Designing a minibinder against thioredoxin

The target was a thioredoxin, from the family of small proteins known for thiol-disulfide exchange. The site was a largely helical surface near its C-terminus, rich in alanine and other nonpolar residues, with charged side chains around it.

The target sequence was: MKDERDARYAHRRGDGRPKVAGQAAEEHGPERLTAERIGAGLGERATLVQFSSAFCQPCRATRRTLEDVAGMVPGVAHVEIDAEAHLDLVRELRIARTPTVLVLDAAGTVVRRAAGQPRKADVIAALGAAVAG

The starting minibinder, 63 residues long, was: SKLQEFIDLARDVLKFIKEQGNEPKFVEFGKEVLKKLGKQFFPNEKTPEEIQKLIDDAHKEFQ

Predicted structure:
């Protein structure tokens, strides 16, 4: 850690840590979200977090896809966050567009991230990593 | 067609799982979800065994 002041990324200076693939392996290490931060309870096995905005047809399609998949898999929650009402969280997580989907494991760790509208197959496969990993 | 849509979905799921390391428990999870989806695709047209065969055939394409 550079000046002891950045403890959240202490092993970042060693660089070369294996992490779950995708954006979670970026320079900041794996991101973790709590129920307090997202304003809803985490799923027992996984959580599908969707960032949305007003007047966004891909966001509505994404909502339907995520609700469908979460309804088929016990212990999976779907949480939709209005990006325009949560700018601090959006900035911290580097959400660049809506929809953006984060897949959280049971501990709230972001194990997958997708910018744009995901296909149902992408969501199912990503959930496998969160639920069974 | 409904059949082709389901086969394509199964292929996509299993392909993504293979690309992520092909862990047997991820494959089993994916197949479990696909069986539930197959019941929705073919509610009075295919048995669970017929749906399972479609899924297993799609999986063989990546072995």
């Amino acid at each position: 850690m550079k000046d002891e002041r950045d403890a959240r990324y202490a092993h970042r200076r060693g660089d070369g840590r294996p992490k779950v693939a995708g954006q979670a392996a970026e320079e900041h290490g794996p991101e973790r979200l709590t129920a307090e931060r997202i304003g809803a309870g985490l799923g027992e096995r996984a959580t599908l977090v969707q960032f949305s905005s007003a007047f966004c047809q891909p966001c509505r399609a994404t909502r339907r896809t995520l609700e469908d998949v979460a309804g088929m898999v016990p212990g999976v929650a779907h949480v939709e966050i209005d990006a325009e009402a949560h700018l601090d969280l959006v900035r911290e997580l580097r959400i660049a567009r809506t929809p953006t989907v984060l897949v959280l494991d049971a501990a709230g760790t972001v194990v997958r991230r997708a910018a744009g509208q995901p296909r149902k197959a992408d969501v199912i496969a990503a959930l496998g990593a969160a639920v069974a990993g | 067609s409904k059949l082709q849509e389901f086969i394509d979905l199964a292929r996509d799921v299993l392909k993504f799982i293979k690309e992520q390391g092909n862990e047997p428990k991820f494959v089993e999870f994916g197949k479990e979800v696909l069986k539930k989806l197959g019941k929705q695709f073919f509610p009075n047209e295919k048995t669970p065994e017929e749906i399972q065969k479609l899924i297993d055939d799609a999986h063989k394409e990546f072995q």

Every structure here was computed, and every verdict on binding came from a prediction rather than a measurement.

The binder's first helix lay along target A121, I124 and A125, while its second reached from target A132 across to M72 and K120. In each round, a script edited the best binder so far, which we will call the baseline.

1. We began with V33S, L37I and Q40Y, all in the second helix. V33 had rested on target I124, L37 had met target M72 and K120, and Q40 had grazed that same methionine. Under these edits, the predicted interface became weaker. The variant could not be placed reliably on the target, so a polar serine facing isoleucine was only one possible cause.

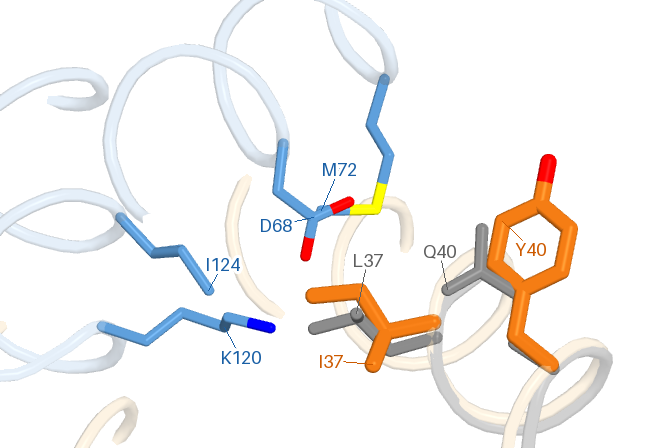
L37I and Q40Y are overlaid on the earlier pose near target M72 and K120, with old side chains gray, new ones orange and target residues blue. The close-ups each come from a single predicted structure, whose polar contacts are dashed; the discussion ignores those that don't recur across predictions.

2. Next came L9G, K25F and F29I. L9, in the first helix, had touched target A121. In the second, K25 had hydrogen-bonded to the backbone of target A132, and F29 had sat among target V73, L127, G128 and V131. Set against the baseline, the variant was inferior in predicted binding. No dependable pose emerged, and the blame could not be divided among the edits.

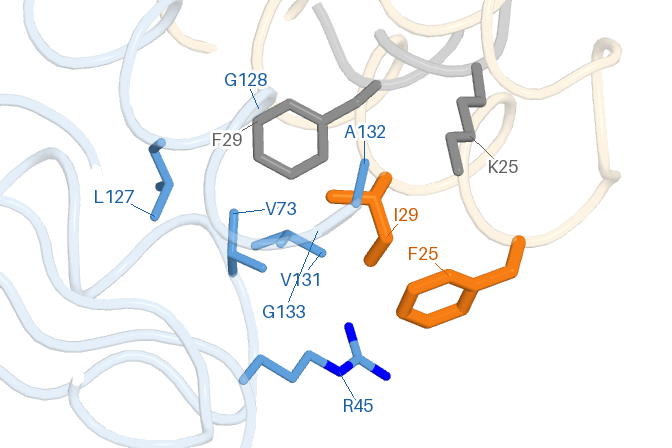
F29I and K25F are shown with target V73, L127, V131 and A132.

3. This round combined L9V, D12A and F29T. L9 had leaned on target A121, D12 had skimmed target R119 and A121, and F29 had covered the nonpolar patch around target L127. The computed effect on binding was negative. The new contacts were uncertain, though all three side chains shrank and may have buried less surface.

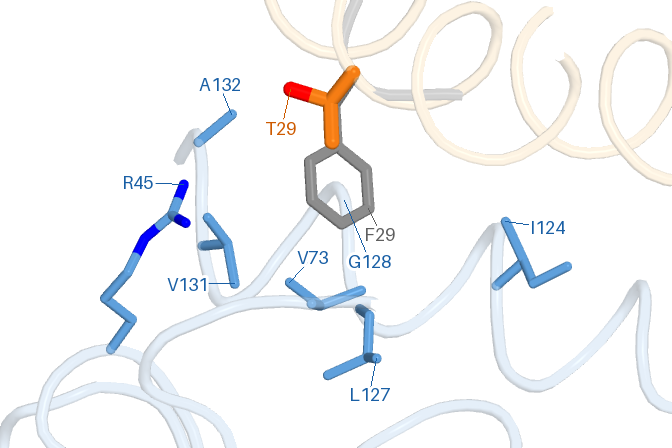
F29T is superimposed on the earlier pose beside target V73, L127 and V131.

4. K25Y came alone, replacing the lysine that lay against target A132 and bonded to its backbone. With tyrosine there, the modelled interface weakened. Without a trustworthy pose, we could only guess that a bulky ring suited this edge of the site less than a flexible, charged chain.

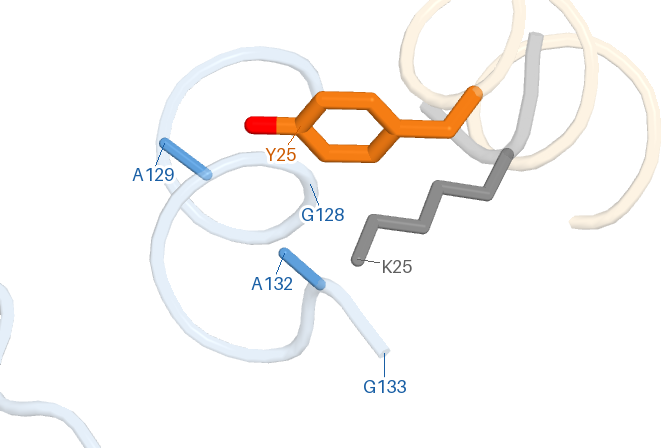
K25Y appears alongside target G128, A129, A132 and G133.

5. Then came I17V, Q20N and Q63E. In the first helix, I17 had touched target A125 and Q20 had hydrogen-bonded to target R112, while Q63, at the binder's end, had no lasting partner. Compared with the baseline, predicted binding was poorer. Shorter side chains at 17 and 20 may have fallen out of reach, but the geometry was too uncertain to tell.

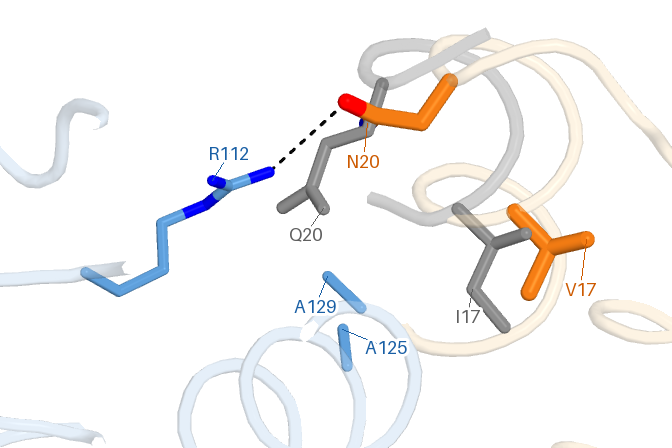
Q20N and I17V are drawn with target R112, A125 and A129.

6. F29M changed only the ring that sat among target V73, L127, G128 and V131. Its predicted effect on binding was negative, and the starting design remained the baseline. No reliable placement was found. Since methionine is also hydrophobic, the result suggested that the ring's size and shape mattered too.

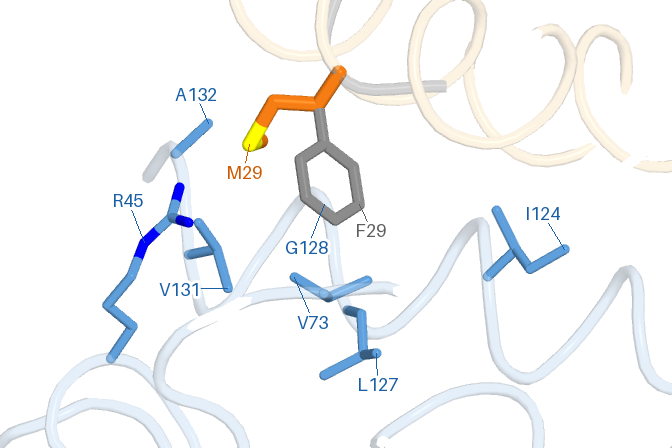
F29M is laid over the earlier pose near target V73, L127, G128 and V131.

7. F16L replaced a first-helix phenylalanine that had rested on target A125. Under this edit, the predicted interface became far stronger, and the variant became the baseline. L16 touched target A121 and D122 as well as A125, and binder Q20 now settled against that last alanine and hydrogen-bonded to its backbone. The smaller leucine probably let the helix sit closer to a surface with little room for a ring.

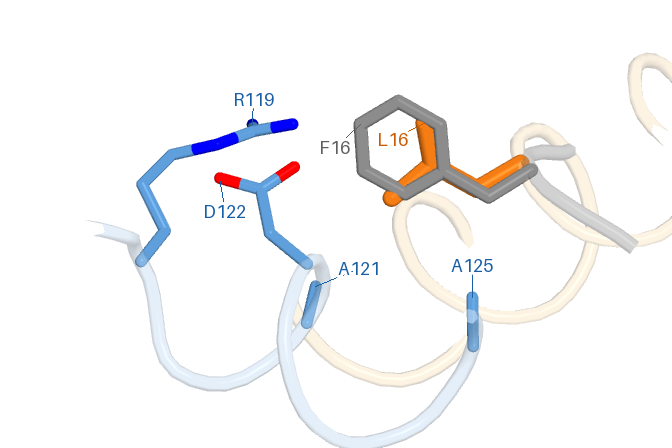
F16L is shown with target R119, A121, D122 and A125.

8. On that background came E19H, V33I and L37Y. E19 had made no consistent contact, V33 had touched target I124, and L37 had met target M72 and K120. Set beside the baseline, the variant was about the same in predicted binding, and it was not kept. H19 stayed unengaged, I33 added target V73, and Y37 added target I124 and a hydrogen bond to target D68. There seemed to be room for larger residues here, but the extra contacts brought no net benefit.

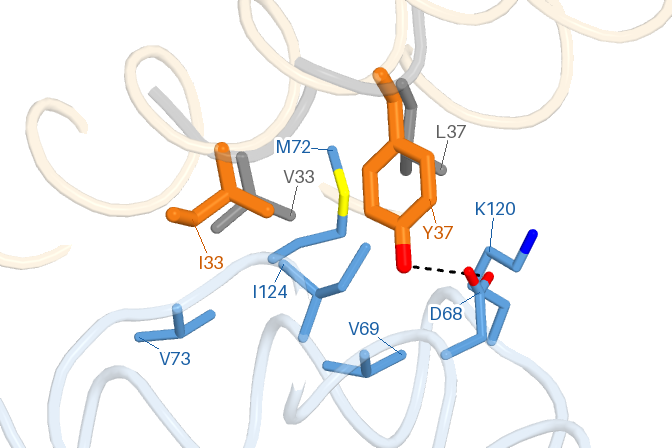
L37Y and V33I appear with target D68, M72, V73, K120 and I124.

9. The next edits were E19S, L37K and Q40M. Of the old residues, L37 had lain against target M72 and K120, Q40 had brushed the methionine, and E19 had no regular partner. The computed effect on binding was strongly negative. Repulsion between the new lysine and target K120 was plausible, although with three edits and no dependable pose it remained a guess.

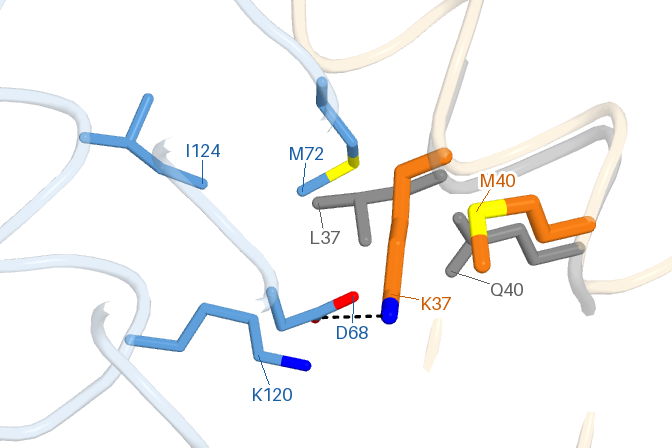
L37K and Q40M are drawn near target D68, M72 and K120.

10. F29L, on its own, replaced the ring lying among target V73, L127, G128 and V131. With this edit, the modelled interface became much weaker. Leucine kept the other partners but lost target G128. Glycine has no side chain, so a broad ring can lie close over its backbone, and leucine probably could not cover the same area. The very substitution that helped at binder position 16 hurt at 29.

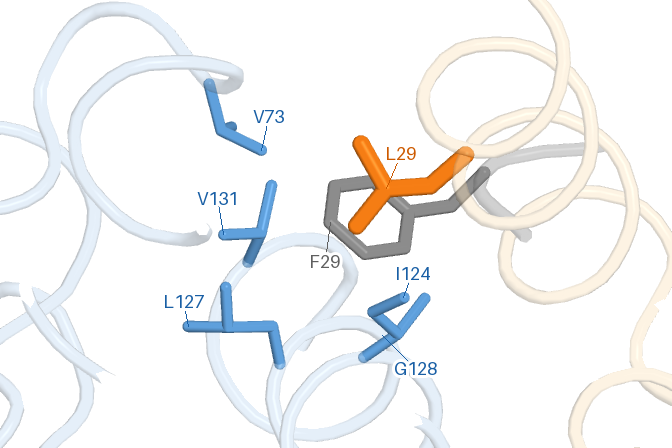
F29L is shown among target V73, L127, G128 and V131.

11. V33A trimmed the second-helix valine that rested on target I124. Against the baseline, its predicted binding was inferior. A33 only grazed target M72 and I124. Binder F29 picked up contact with that isoleucine, while binder Q20 no longer nestled against target A125. The alanine likely left a gap that shifted how both helices sat.

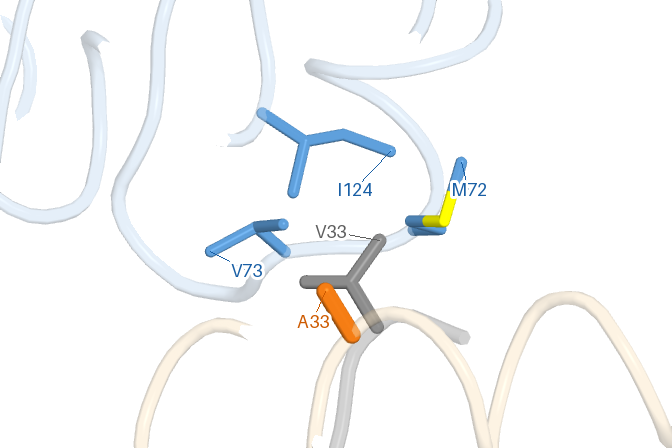
V33A appears beside target M72, V73 and I124.

12. K25V, F26K and F29T rewrote the beginning of the second helix. K25 had bonded to target A132, F26 had covered target G128, A129, A132 and G133, and F29 had filled the neighbouring patch. The predicted effect on binding was sharply negative. V25 lost the hydrogen bond, K26 lost target G133, and T29 lost target V73 and L127. Binder Q20 also let go of target A125. Given the earlier single edits, losing F29 was the likeliest cause, though it was not isolated here.

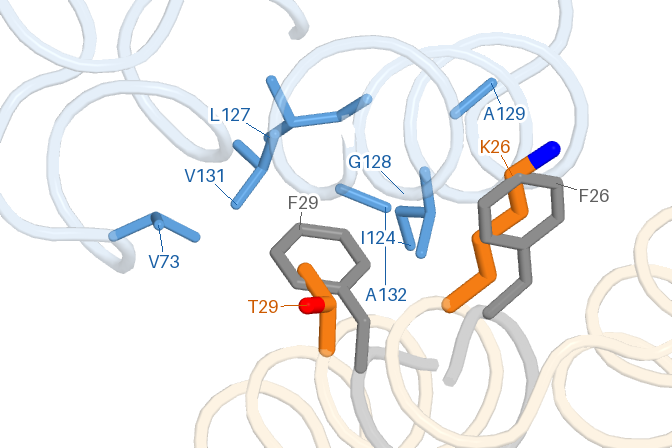
F29T and F26K are drawn with target V73, L127, G128, A129 and A132.

13. Q20H exchanged the glutamine that lay against target A125 and hydrogen-bonded to its backbone. Under this edit, the computed interface grew weaker. H20 made only glancing contact with target R112, and binder K25 lost its bond to target A132. Histidine can donate a hydrogen bond too, but its rigid ring probably lacked glutamine's reach and angle.

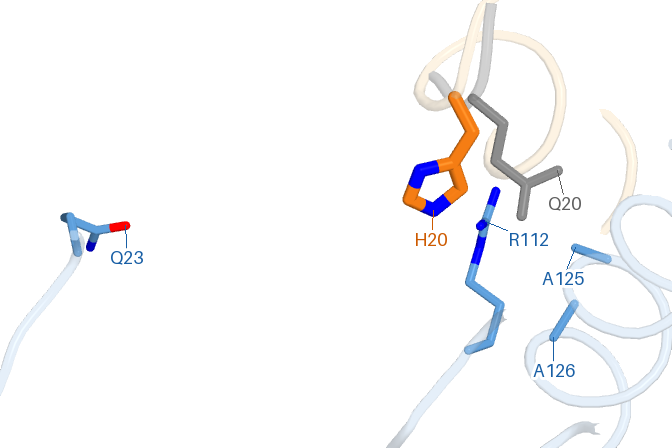
Q20H is shown with target R112, A125 and A126.

14. D12Q, I17D and G21S came together. In this baseline, D12 had formed a salt bridge with target R119, I17 had touched target A125, and G21, in a loop, had no stable partner. Measured against the baseline in the predictions, binding was far inferior. Q12 merely skimmed target A121, D17 hardly reached target A125, and S21 stayed unengaged. Binder Q20 also lost its close fit against that alanine. Both the broken salt bridge and a charge facing nonpolar surface could have contributed.

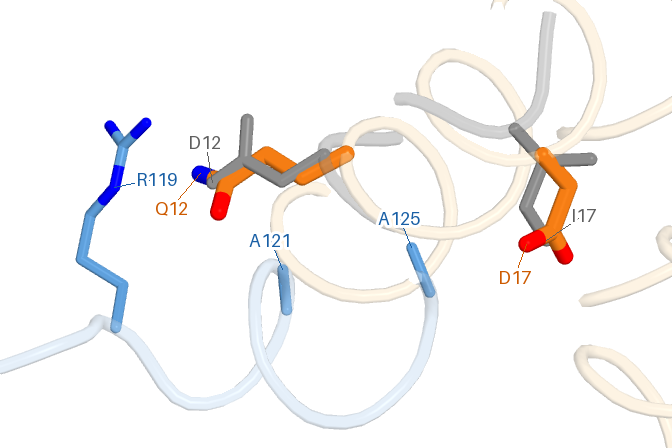
D12Q and I17D appear with target R119, A121 and A125.

15. Next were Q20Y, F29H and V33I. Q20 had bonded to target A125, F29 had covered the patch around target L127, and V33 had met target I124. The modelled effect on binding was heavily negative, and the variant had no reliable pose. Since V33I had been tolerated in round 8, suspicion fell on the lost glutamine and the smaller, more polar ring at 29.

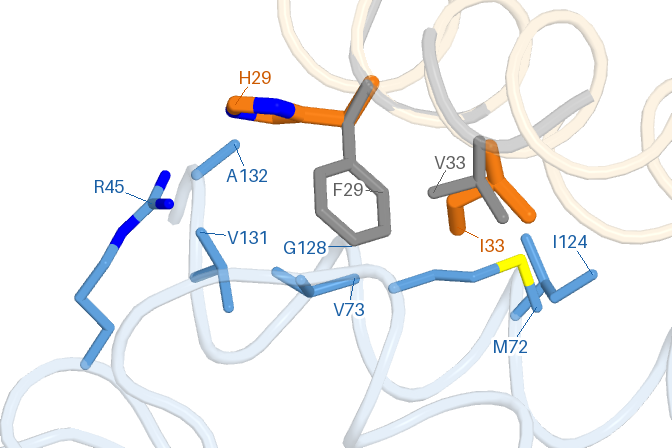
F29H and V33I are overlaid on the earlier pose near target V73, I124, G128 and V131.

16. This round brought L9V, L16E and K25L. L9 had touched target A121, L16 had spanned target A121, D122 and A125, and K25 had bonded to target A132. Under these edits, the predicted interface became far weaker. V9 and L25 scarcely reached their partners, and binder Q20 lost its hold on target A125. E16 still touched that alanine but brought its negative charge close to target D122, so repulsion probably compounded the looser fit.

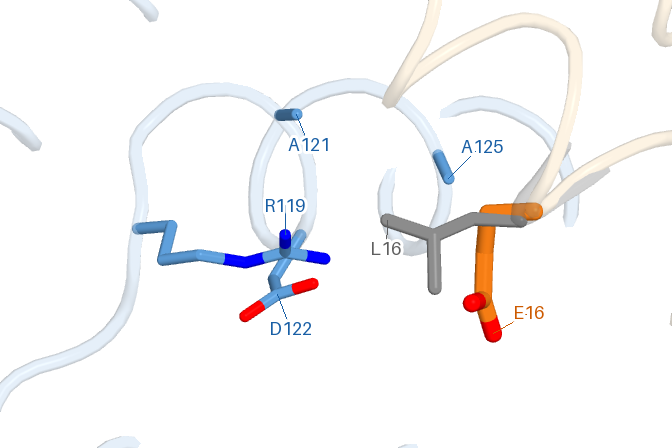
L16E is drawn beside target R119, A121, D122 and A125.

17. F26A, L37E and F41M all fell in the second helix. F26 had covered target G128, A129, A132 and G133, L37 had met target M72 and K120, and F41 had no persistent contact. Set against the baseline, the variant was superior in predicted binding, and all three edits were carried forward. E37 kept target M72 and formed a salt bridge with target K120, despite the like charge of target D68 nearby. A26 touched only target G128, M41 stayed unengaged, and binder E23 came to rest on target A132. Meanwhile, binder L16 lost target D122, and binder K25 lost its hydrogen bond. The salt bridge or a closer fit at 26 may have outweighed those losses, but no edit was tested alone.

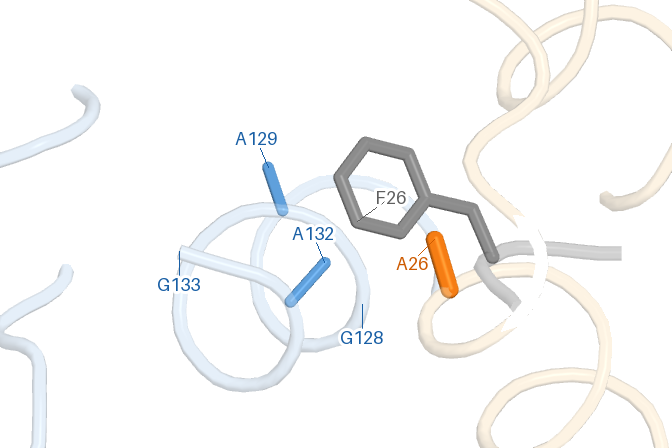
F26A is shown with target G128, A129, A132 and G133.

18. Then came L9W, V13Y and E32Q. In the first helix, L9 had touched target K120 and A121, and V13 had touched target A121 and I124. In the second, E32 had leaned on target V73 and formed a salt bridge with target R45. The computed effect on binding was strongly negative. No dependable pose showed why, but the large rings may have crowded the interface, and neutral glutamine could not preserve the charge pair.

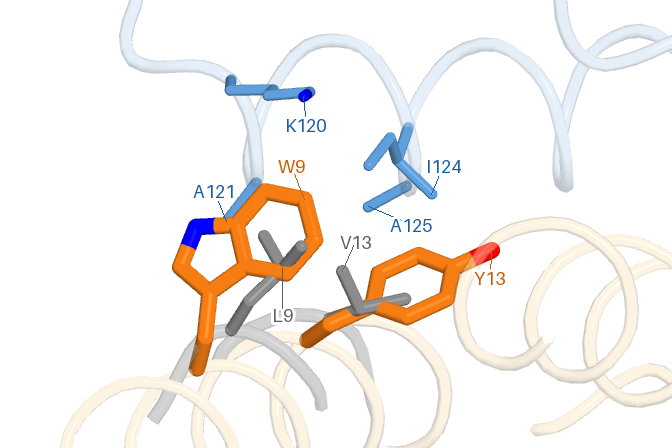
V13Y and L9W appear near target K120, A121 and I124.

The best design overall came from round 17. It carried F16L, F26A, L37E and F41M, its interface was confidently modelled, and its predicted binding was far better than that of the start.

Its sequence was: SKLQEFIDLARDVLKLIKEQGNEPKAVEFGKEVLKKEGKQMFPNEKTPEEIQKLIDDAHKEFQ

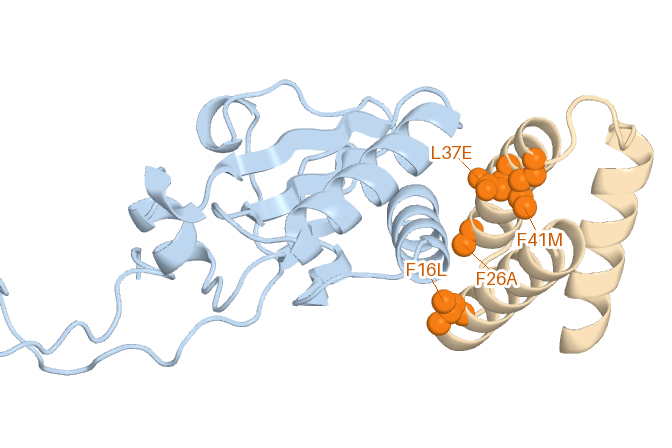
The whole final complex is shown with the target pale blue, the binder pale orange and side chains that differ from the start as orange spheres.

So what did this target want from a binder? Along target A121, I124 and A125, the predictions favored medium-sized aliphatic side chains, supplied by binder L9, V13, L16, I17 and V33. Single edits showed that leucine beat phenylalanine at 16 and that valine beat alanine at 33. Over target V73, L127, G128 and V131, they favored the broad ring of binder F29, which neither leucine nor methionine could match.

Around that core, they favored binder Q20 for its backbone hydrogen bond, and lysine over tyrosine at 25. The best design also had a small residue at 26 and paired binder D12, E32 and E37 with target R119, R45 and K120 respectively, although those positions were only ever edited in combination.

The predictions argued most clearly against removing the ring at 29, keeping phenylalanine at 16, shrinking 33 or giving up the glutamine at 20. More tentatively, they argued against large rings at 9 and 13, acids at 16 and 17, and a positive charge at 37.